# Designing an antibody Fv against the putative RNA binding protein YcfA

The target was the putative RNA binding protein YcfA (HicA-like mRNA interferase family) from Alphaproteobacteria.

Target sequence: MRIYLHPILALAQRRAYLYAHNHTGAPRVETNSRKIIKRLEQDGFVLVKVTGSHHKFRKGDRTVTIPHPKKDLPLGTVRNIHKQAGWL

Starting Fv, numbered sequentially along each chain (H: heavy, L: light; unprefixed residues are the target's): VH: QVQLEQSGAEVKKPGSSVKVSCKASGPTNPTAAISWVRQAPGQGLEWMGRIGDYTGNTNYAQKFQGRVTFTADKSTATSYMELRSLKSEDTAVYYCARTTYDDDIPTFRVWGLGTTVTVSS VL: DIVMTQSPLSLPVIPGEPASISCRSSQSLLLSNGNNYLDWYLQKPGQSPQLLIYLASNRESGVPDRFSGSGSGTDFTLTISRVEAEDVGVYYCLQHVDFPRFTFGGGTKLEIK

Predicted complex (target, then binder):
Amino acid sequence: MRIYLHPILALAQRRAYLYAHNHTGAPRVETNSRKIIKRLEQDGFVLVKVTGSHHKFRKGDRTVTIPHPKKDLPLGTVRNIHKQAGWL
Amino acid sequence: QVQLEQSGAEVKKPGSSVKVSCKASGPTNPTAAISWVRQAPGQGLEWMGRIGDYTGNTNYAQKFQGRVTFTADKSTATSYMELRSLKSEDTAVYYCARTTYDDDIPTFRVWGLGTTVTVSS
Amino acid sequence: DIVMTQSPLSLPVIPGEPASISCRSSQSLLLSNGNNYLDWYLQKPGQSPQLLIYLASNRESGVPDRFSGSGSGTDFTLTISRVEAEDVGVYYCLQHVDFPRFTFGGGTKLEIK
């Protein structure tokens, strides 16, 4: 899959390969709060608290807070949610 | 005041199924959930799983995975537990209990009175 | 899977004397927020269970102050400072450190000598 011809060139080729796949074939990051919540629930998280728009989900020692409803969450917020959920 | 009303006692034959209902009186909220807990005669409490009243999401104890199904009807505030392929060791009192939260900490503060299910040939 | 072990299985007591019930878990119930995810329930004869103590040491509203919970990690104790006749029943610990899953202990029957 990511096998390159020469050790030094292979590293550069592998980086270019990964870059091209991230720009052309990588899936879009989901930013819709409803859909992210569905994924949390499928991963076993359970809604435990609602404060204003902030929805708190828990699975064991993991806690995820997500603003909801939001059609398009900021990408920084989505990245933090992924970190909290253990999806990174 | 929240109360849980459970359906009446059932006598079943081995291999059949039973469906027990649990109707909540009082308002629903996004975090409301029903757990099902059973108790065989002379034995301890056994958690079977839970269902979110609002979300409909379920989590089953490993022992019951594949044999039990929880459902909920938001319009009637009623949750259901269906246990299939009944065996004599499924003879028990089946409780529903409502999960409530204090600072996102779940507890079972409200319980139904229990439904006796007897499985005998 | 988390295993909850209670002792003793049966605890005969004389009214007015203290009682202690032990609950031990196969894994730590202490999470990063400093809370122990262990609750205590009482099932009186012929009744549904009722909450006594949550998060190891917090008394539920309406529970008499003769009931107290202590312990951390894997070892927990429910103490009744002066047993009354109305305290008879089966006491269960319940862990939920792996929420949304719950596991009961096997129960301890408190009875009057």

All structures were modelled, and every binding effect was predicted from those models rather than measured.

## 1. L:Tyr37Phe + L:His96Arg

The L:Tyr37Phe + L:His96Arg variant was predicted to bind much less strongly than the starting sequence. Both original residues met Arg58, L:Tyr37 by packing and L:His96 through a backbone hydrogen bond. The variant could not be placed reliably on the target. A new positive charge near Arg58 may have been repulsive, but the missing tyrosine hydroxyl could also have mattered.

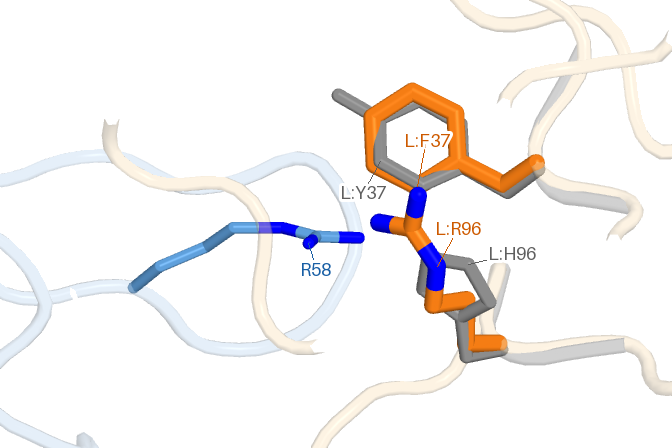
L:Tyr37Phe + L:His96Arg laid onto the parent's pose near Arg58, with old side chains gray, new ones orange and target residues blue. Here and below, any dashes link polar atoms that lie close in one sampled model; some don't hold up in repeat predictions, and the text doesn't count them.

## 2. L:Leu31His

The predicted binding call for L:Leu31His was a large loss. In CDR-L1, the leucine had rested against the loop residue Asp61. Histidine kept that contact and added a hydrogen bond to it, so the contacts did not explain the result. Possibly the bond failed to repay the cost of taking a polar ring out of water.

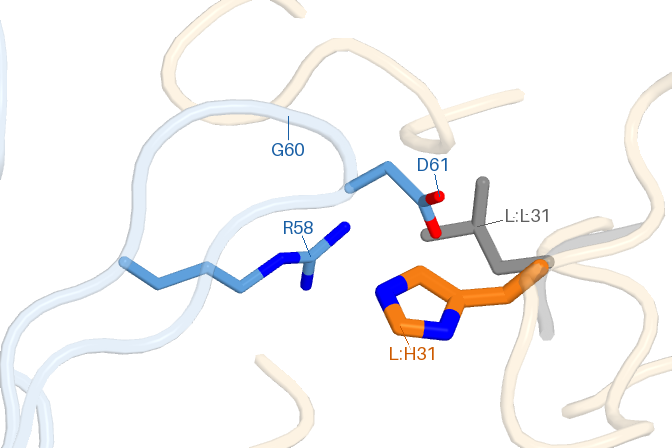
L:Leu31His with Arg58, Gly60 and Asp61.

## 3. H:Thr31Phe + H:Tyr101Met

Against the parent sequence, H:Thr31Phe + H:Tyr101Met was predicted to make a far poorer binder. H:Thr31 in CDR-H1 had lain against Leu47 and Val48, and H:Tyr101 in CDR-H3 against Val48. No dependable binding geometry emerged afterwards. Both new residues suit a hydrophobic strand chemically, so shape may have been the problem: phenylalanine is much bulkier than threonine, and methionine lacks tyrosine's flat ring.

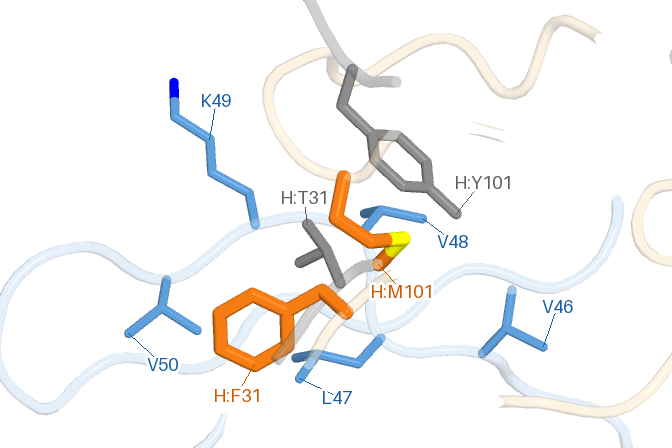
H:Thr31Phe + H:Tyr101Met beside the stretch from Val46 to Val50.

## 4. H:Arg50His + L:Leu31Phe

The H:Arg50His + L:Leu31Phe variant was expected to bind far more weakly. Histidine preserved the CDR-H2 contact with Val46, while phenylalanine touched Gly60 as well as Asp61. Elsewhere, H:Asn57 lost its hydrogen bond to the helix residue Glu41. This pair alone could not show which change was costly.

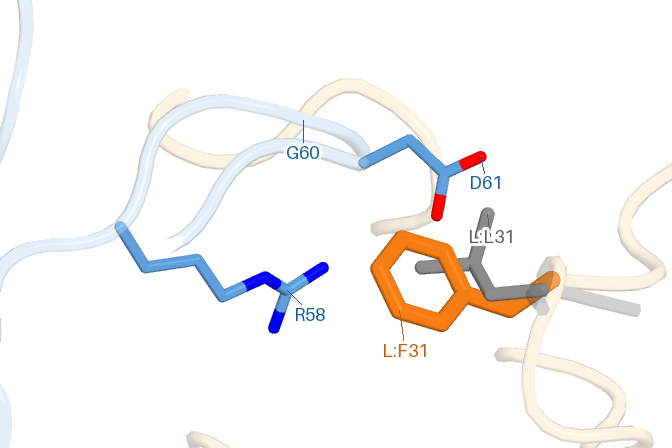
L:Leu31Phe with Arg58, Gly60 and Asp61.

## 5. H:Arg50His

For H:Arg50His alone, the computed call was essentially no change, and the parent sequence was kept. The shorter histidine only grazed Val46, and the H:Asn57 hydrogen bond to Glu41 disappeared again. Both were apparently dispensable, which pointed to L:Leu31Phe as the likely source of the loss in variant 4.

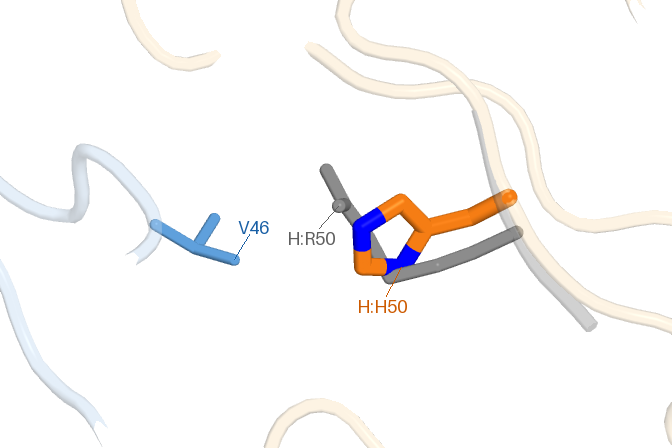
H:Arg50His beside Val46.

## 6. L:Ser32Phe + L:Phe99Tyr

L:Ser32Phe + L:Phe99Tyr was predicted to leave the Fv a much weaker binder. L:Ser32 had hydrogen-bonded to Asp61. L:Phe99 in CDR-L3 had nestled against Val46, Val48 and Arg58, with a main-chain hydrogen bond to Gly60. The variant's position on the target was uncertain. Removing a hydroxyl beside a carboxylate and adding one beside the valines were both plausible causes.

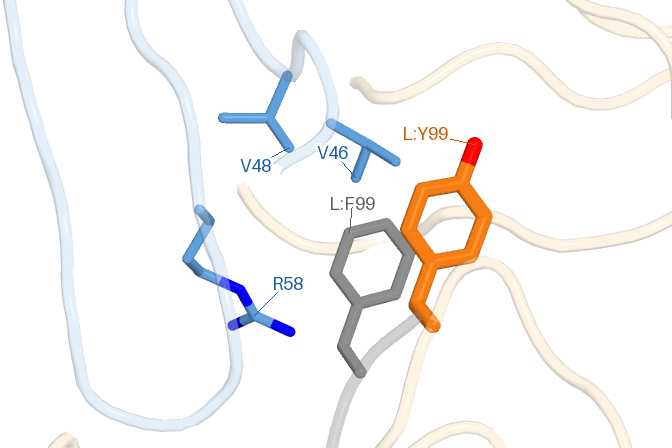
L:Phe99Tyr with Val46, Val48 and Arg58.

## 7. H:Asp104Ala

The H:Asp104Ala variant was computed to bind much less tightly. This CDR-H3 aspartate had formed a salt bridge with Lys56 and contacted Val48 and Lys49. With alanine, the modelling found no trustworthy complex. As the only substitution, it suggested that a carboxylate facing this basic part of the sheet was an important anchor.

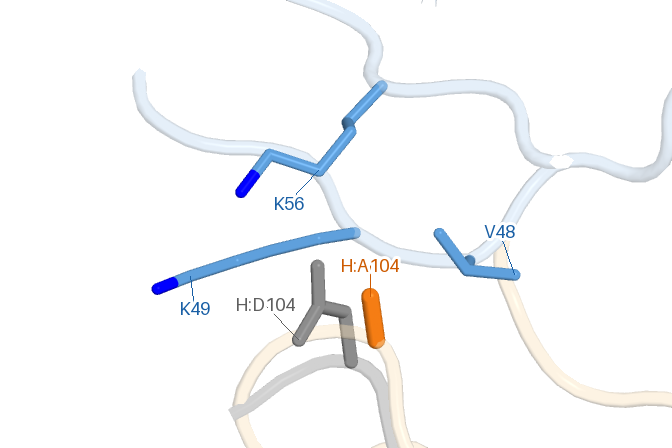
H:Asp104Ala with Val48, Lys49 and Lys56.

## 8. L:Pro100Ser

The predicted call for L:Pro100Ser was a gain, and this variant became the parent sequence. Proline in CDR-L3 had sat against Val46, whereas serine only brushed Gly44 and Val46. The larger changes lay elsewhere: H:Tyr54 in CDR-H2 now contacted Leu47 and His55 and hydrogen-bonded to His55. Meanwhile, H:Arg50 left Val46, H:Asn57 lost its hydrogen bond to Glu41, and H:Asp104 stopped packing against Lys56.

Proline restricts the backbone, so a small, more flexible residue may have let the Fv settle differently and engage the heavy-chain tyrosine.

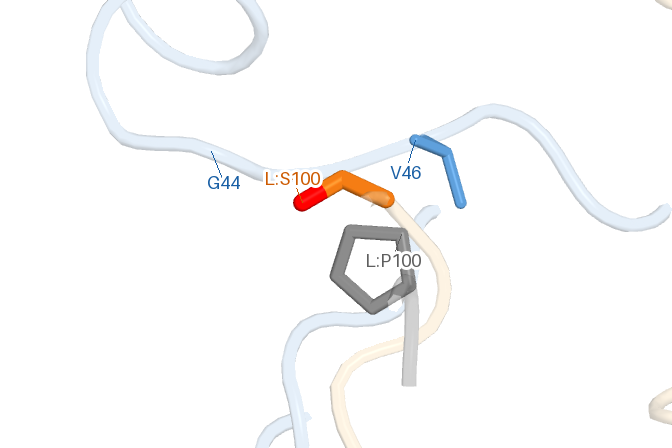
L:Pro100Ser with Gly44 and Val46.

## 9. L:Leu31His + L:Ser100His

Relative to the new parent sequence, L:Leu31His + L:Ser100His was modelled as a far poorer binder. L:Leu31 had covered Gly60 and Asp61, and L:Ser100 had lightly touched Gly44 and Val46. The variant had no well-defined placement. L:Leu31His had already been unfavorable alone, so the effect of histidine at L:100 remained unknown.

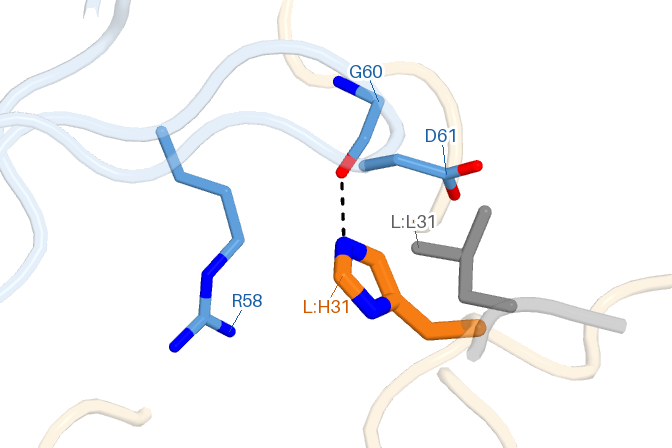
L:Leu31His with Arg58, Gly60 and Asp61.

## 10. H:Asp103Tyr + L:Ser100Gln

The H:Asp103Tyr + L:Ser100Gln variant was expected to bind much less strongly. H:Asp103 had formed a salt bridge with Lys49 in the starting design but had no persistent contact in this parent. No reliable complex was obtained for the variant. Glutamine may have crowded the space by Gly44 and Val46, or losing the aspartate may have reduced longer-range attraction to the basic sheet.

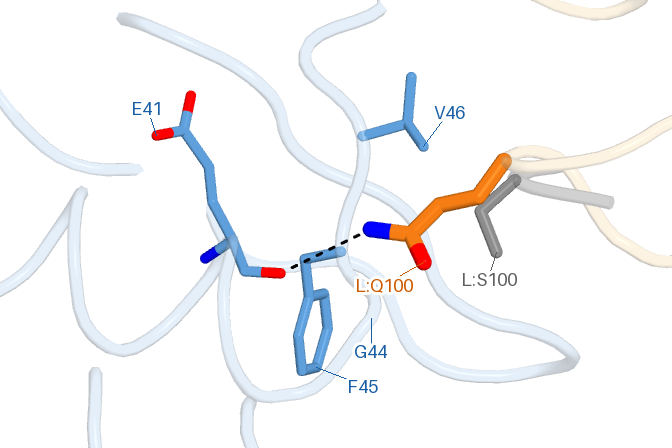
L:Ser100Gln with Glu41, Gly44, Phe45 and Val46.

## 11. H:Asn29Asp + H:Thr31Ala

The computed call for H:Asn29Asp + H:Thr31Ala was about even, and neither substitution was carried forward. Position H:29 made no lasting contact with either residue, and alanine at H:31 still reached Leu47 and Val48. H:Arg50 regained Val46, while L:Phe99 lost it and H:Tyr54 let go of His55.

A small side chain therefore seemed sufficient at H:31. The neutral result also cautioned against attributing the gain in variant 8 entirely to the His55 contact.

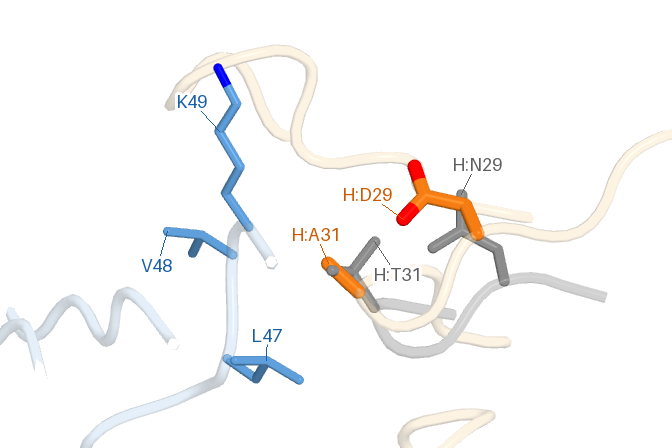
H:Asn29Asp + H:Thr31Ala with Leu47, Val48 and Lys49.

## 12. L:Phe99Tyr + L:Ser100Ile

L:Phe99Tyr + L:Ser100Ile was predicted to make a considerably worse binder. Phenylalanine had contacted Val46, Arg58 and Gly60, whereas tyrosine lay against Val46 and Val48. Isoleucine pressed more firmly on Gly44 and Val46 than serine had. That extra hydrophobic contact did not rescue the pair, perhaps because the ring had moved away from Arg58 and Gly60.

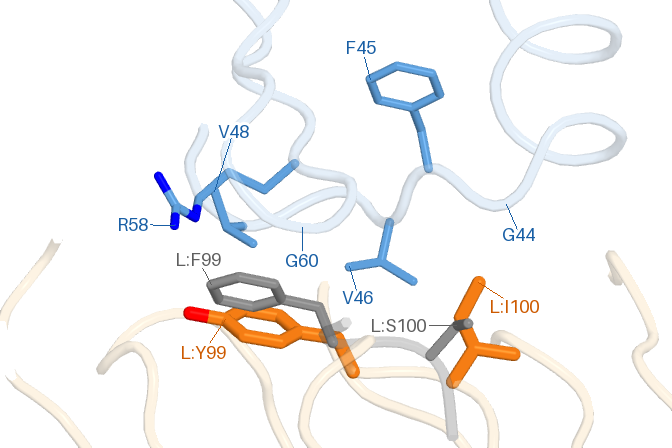
L:Phe99Tyr + L:Ser100Ile with Gly44, Phe45, Val46, Val48, Arg58 and Gly60.

## 13. H:Thr100Leu + L:Leu31Tyr

The H:Thr100Leu + L:Leu31Tyr variant was expected to bind far more weakly. H:Thr100 in CDR-H3 had no consistent target contact, while L:Leu31 lay over Gly60 and Asp61. The variant's binding mode could not be established. Tyrosine fitted the pattern of rings faring badly at L:31, although H:Thr100Leu might also have disturbed its own loop.

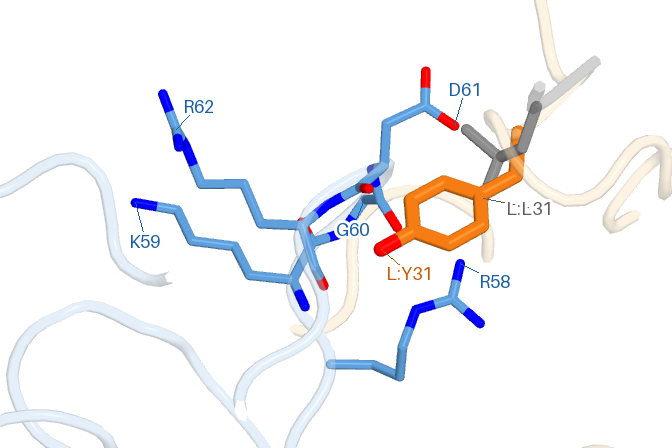
L:Leu31Tyr laid onto the parent's pose, with Arg58, Lys59, Gly60, Asp61 and Arg62.

## 14. L:Glu60Asp

The predicted call for L:Glu60Asp was no real change, so the parent sequence stayed. This CDR-L2 position made no sustained contact before or after. Shortening a side chain away from the interface while keeping its charge would be expected to matter little.

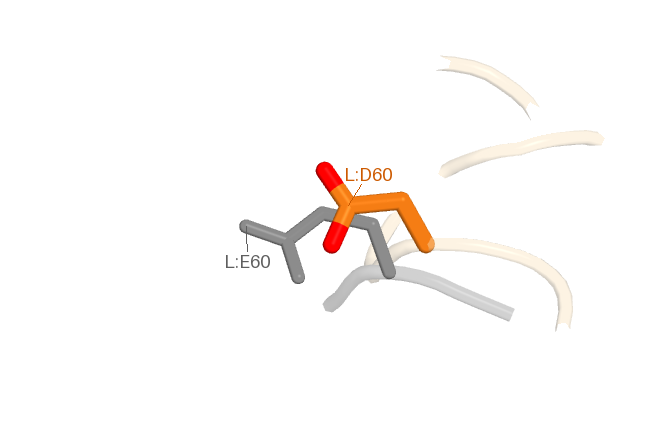
L:Glu60Asp, with no target residue near enough to draw.

## 15. H:Thr55Val + L:Phe99Tyr

Against the parent sequence, H:Thr55Val + L:Phe99Tyr was modelled as a much poorer binder. H:Thr55 in CDR-H2 had hydrogen-bonded to Glu41, and valine kept the contact but could not make the bond. Tyrosine at L:99 gave up Gly60, touched Val46, Val48 and Arg58, and hydrogen-bonded to Arg58. New hydrogen bonds also joined H:Tyr54 to His68 and L:Tyr37 to Arg58.

These additions did not compensate, possibly because a methyl group now faced the Glu41 carboxylate. L:Phe99Tyr was equally suspect: every variant containing it fared badly, though it was never tried alone.

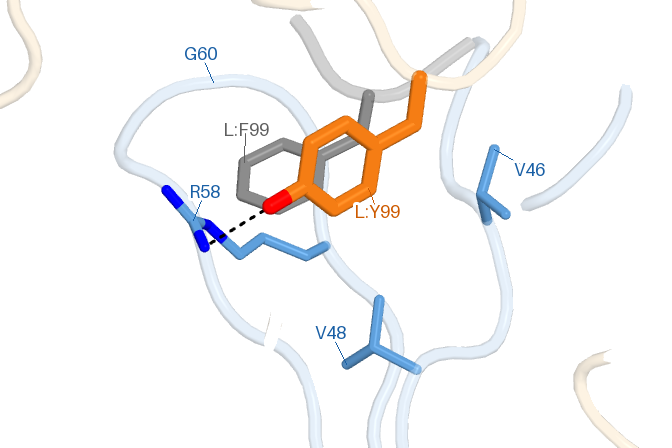
L:Phe99Tyr with Val46, Val48, Arg58 and Gly60.

## 16. H:Asp53His + L:His96Thr

The H:Asp53His + L:His96Thr variant was predicted to bind more strongly, and both substitutions were kept. Neither H:53 in CDR-H2 nor L:96 in CDR-L3 held a steady target contact in the parent or the variant. L:Phe99, however, traded Gly60 for Val48. An indirect effect on loop shape was plausible, but the contacts did not settle the cause, and neither substitution could be credited alone.

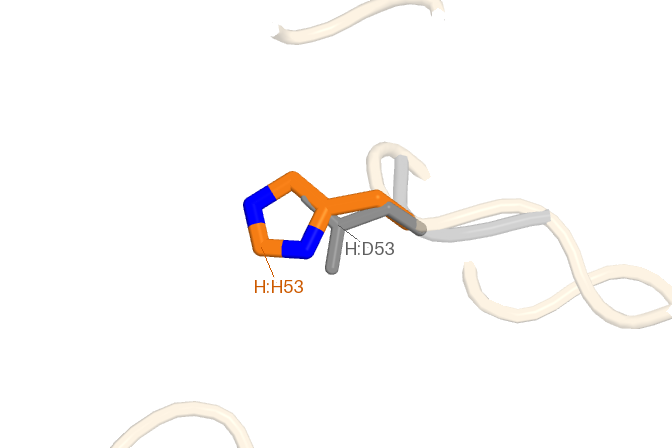
H:Asp53His, with no target residue within drawing range.

## The best design and what the target wants

Variant 16 was the best overall, carrying L:Pro100Ser + H:Asp53His + L:His96Thr. It was predicted to bind far better than the start, with a confidently modelled interface.

Final sequence: VH: QVQLEQSGAEVKKPGSSVKVSCKASGPTNPTAAISWVRQAPGQGLEWMGRIGHYTGNTNYAQKFQGRVTFTADKSTATSYMELRSLKSEDTAVYYCARTTYDDDIPTFRVWGLGTTVTVSS VL: DIVMTQSPLSLPVIPGEPASISCRSSQSLLLSNGNNYLDWYLQKPGQSPQLLIYLASNRESGVPDRFSGSGSGTDFTLTISRVEAEDVGVYYCLQTVDFSRFTFGGGTKLEIK

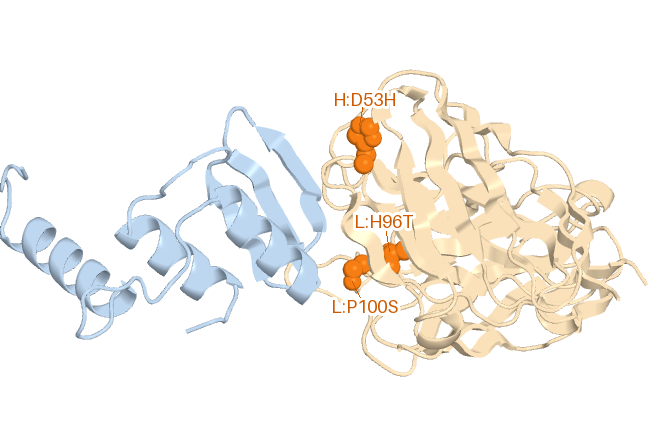
The final complex, with the target pale blue, the Fv pale orange and side chains that differ from the start as orange spheres.

The predictions favored nonpolar cover for the strand from Val46 to Val50. In the final model, L:Phe99 and H:Tyr101 lay against Val46 and Val48, with L:Phe99 also touching Arg58. H:Thr31 met Leu47 and Val48, H:Pro30 met Val50, and H:Arg50, which tolerated histidine, met Val46. H:Tyr54 contacted Leu47, His55 and His68 and hydrogen-bonded to His55.

Around that strand, the models favored matched polar partners. The clearest was the H:Asp104 carboxylate, which ended in salt bridges with Lys56 and Arg58. Small hydroxyl side chains served the acidic residues: H:Thr55 at Glu41, alongside H:Asn57, and L:Ser32 at Asp61. Aliphatic leucine was preferred at L:31, over Gly60 and Asp61, and small residues appeared to suit H:31 and L:100.

The predictions argued most directly against removing H:Asp104 or putting a ring at L:31. With less certainty, since these changes came in pairs, they also disfavored tyrosine at L:99, bulk at H:31 or L:100, arginine at L:96, and loss of the hydroxyls facing Glu41 and Asp61. Extra hydrogen bonds alone did not signal better predicted binding, and both gains came from substitutions that made little or no direct contact themselves.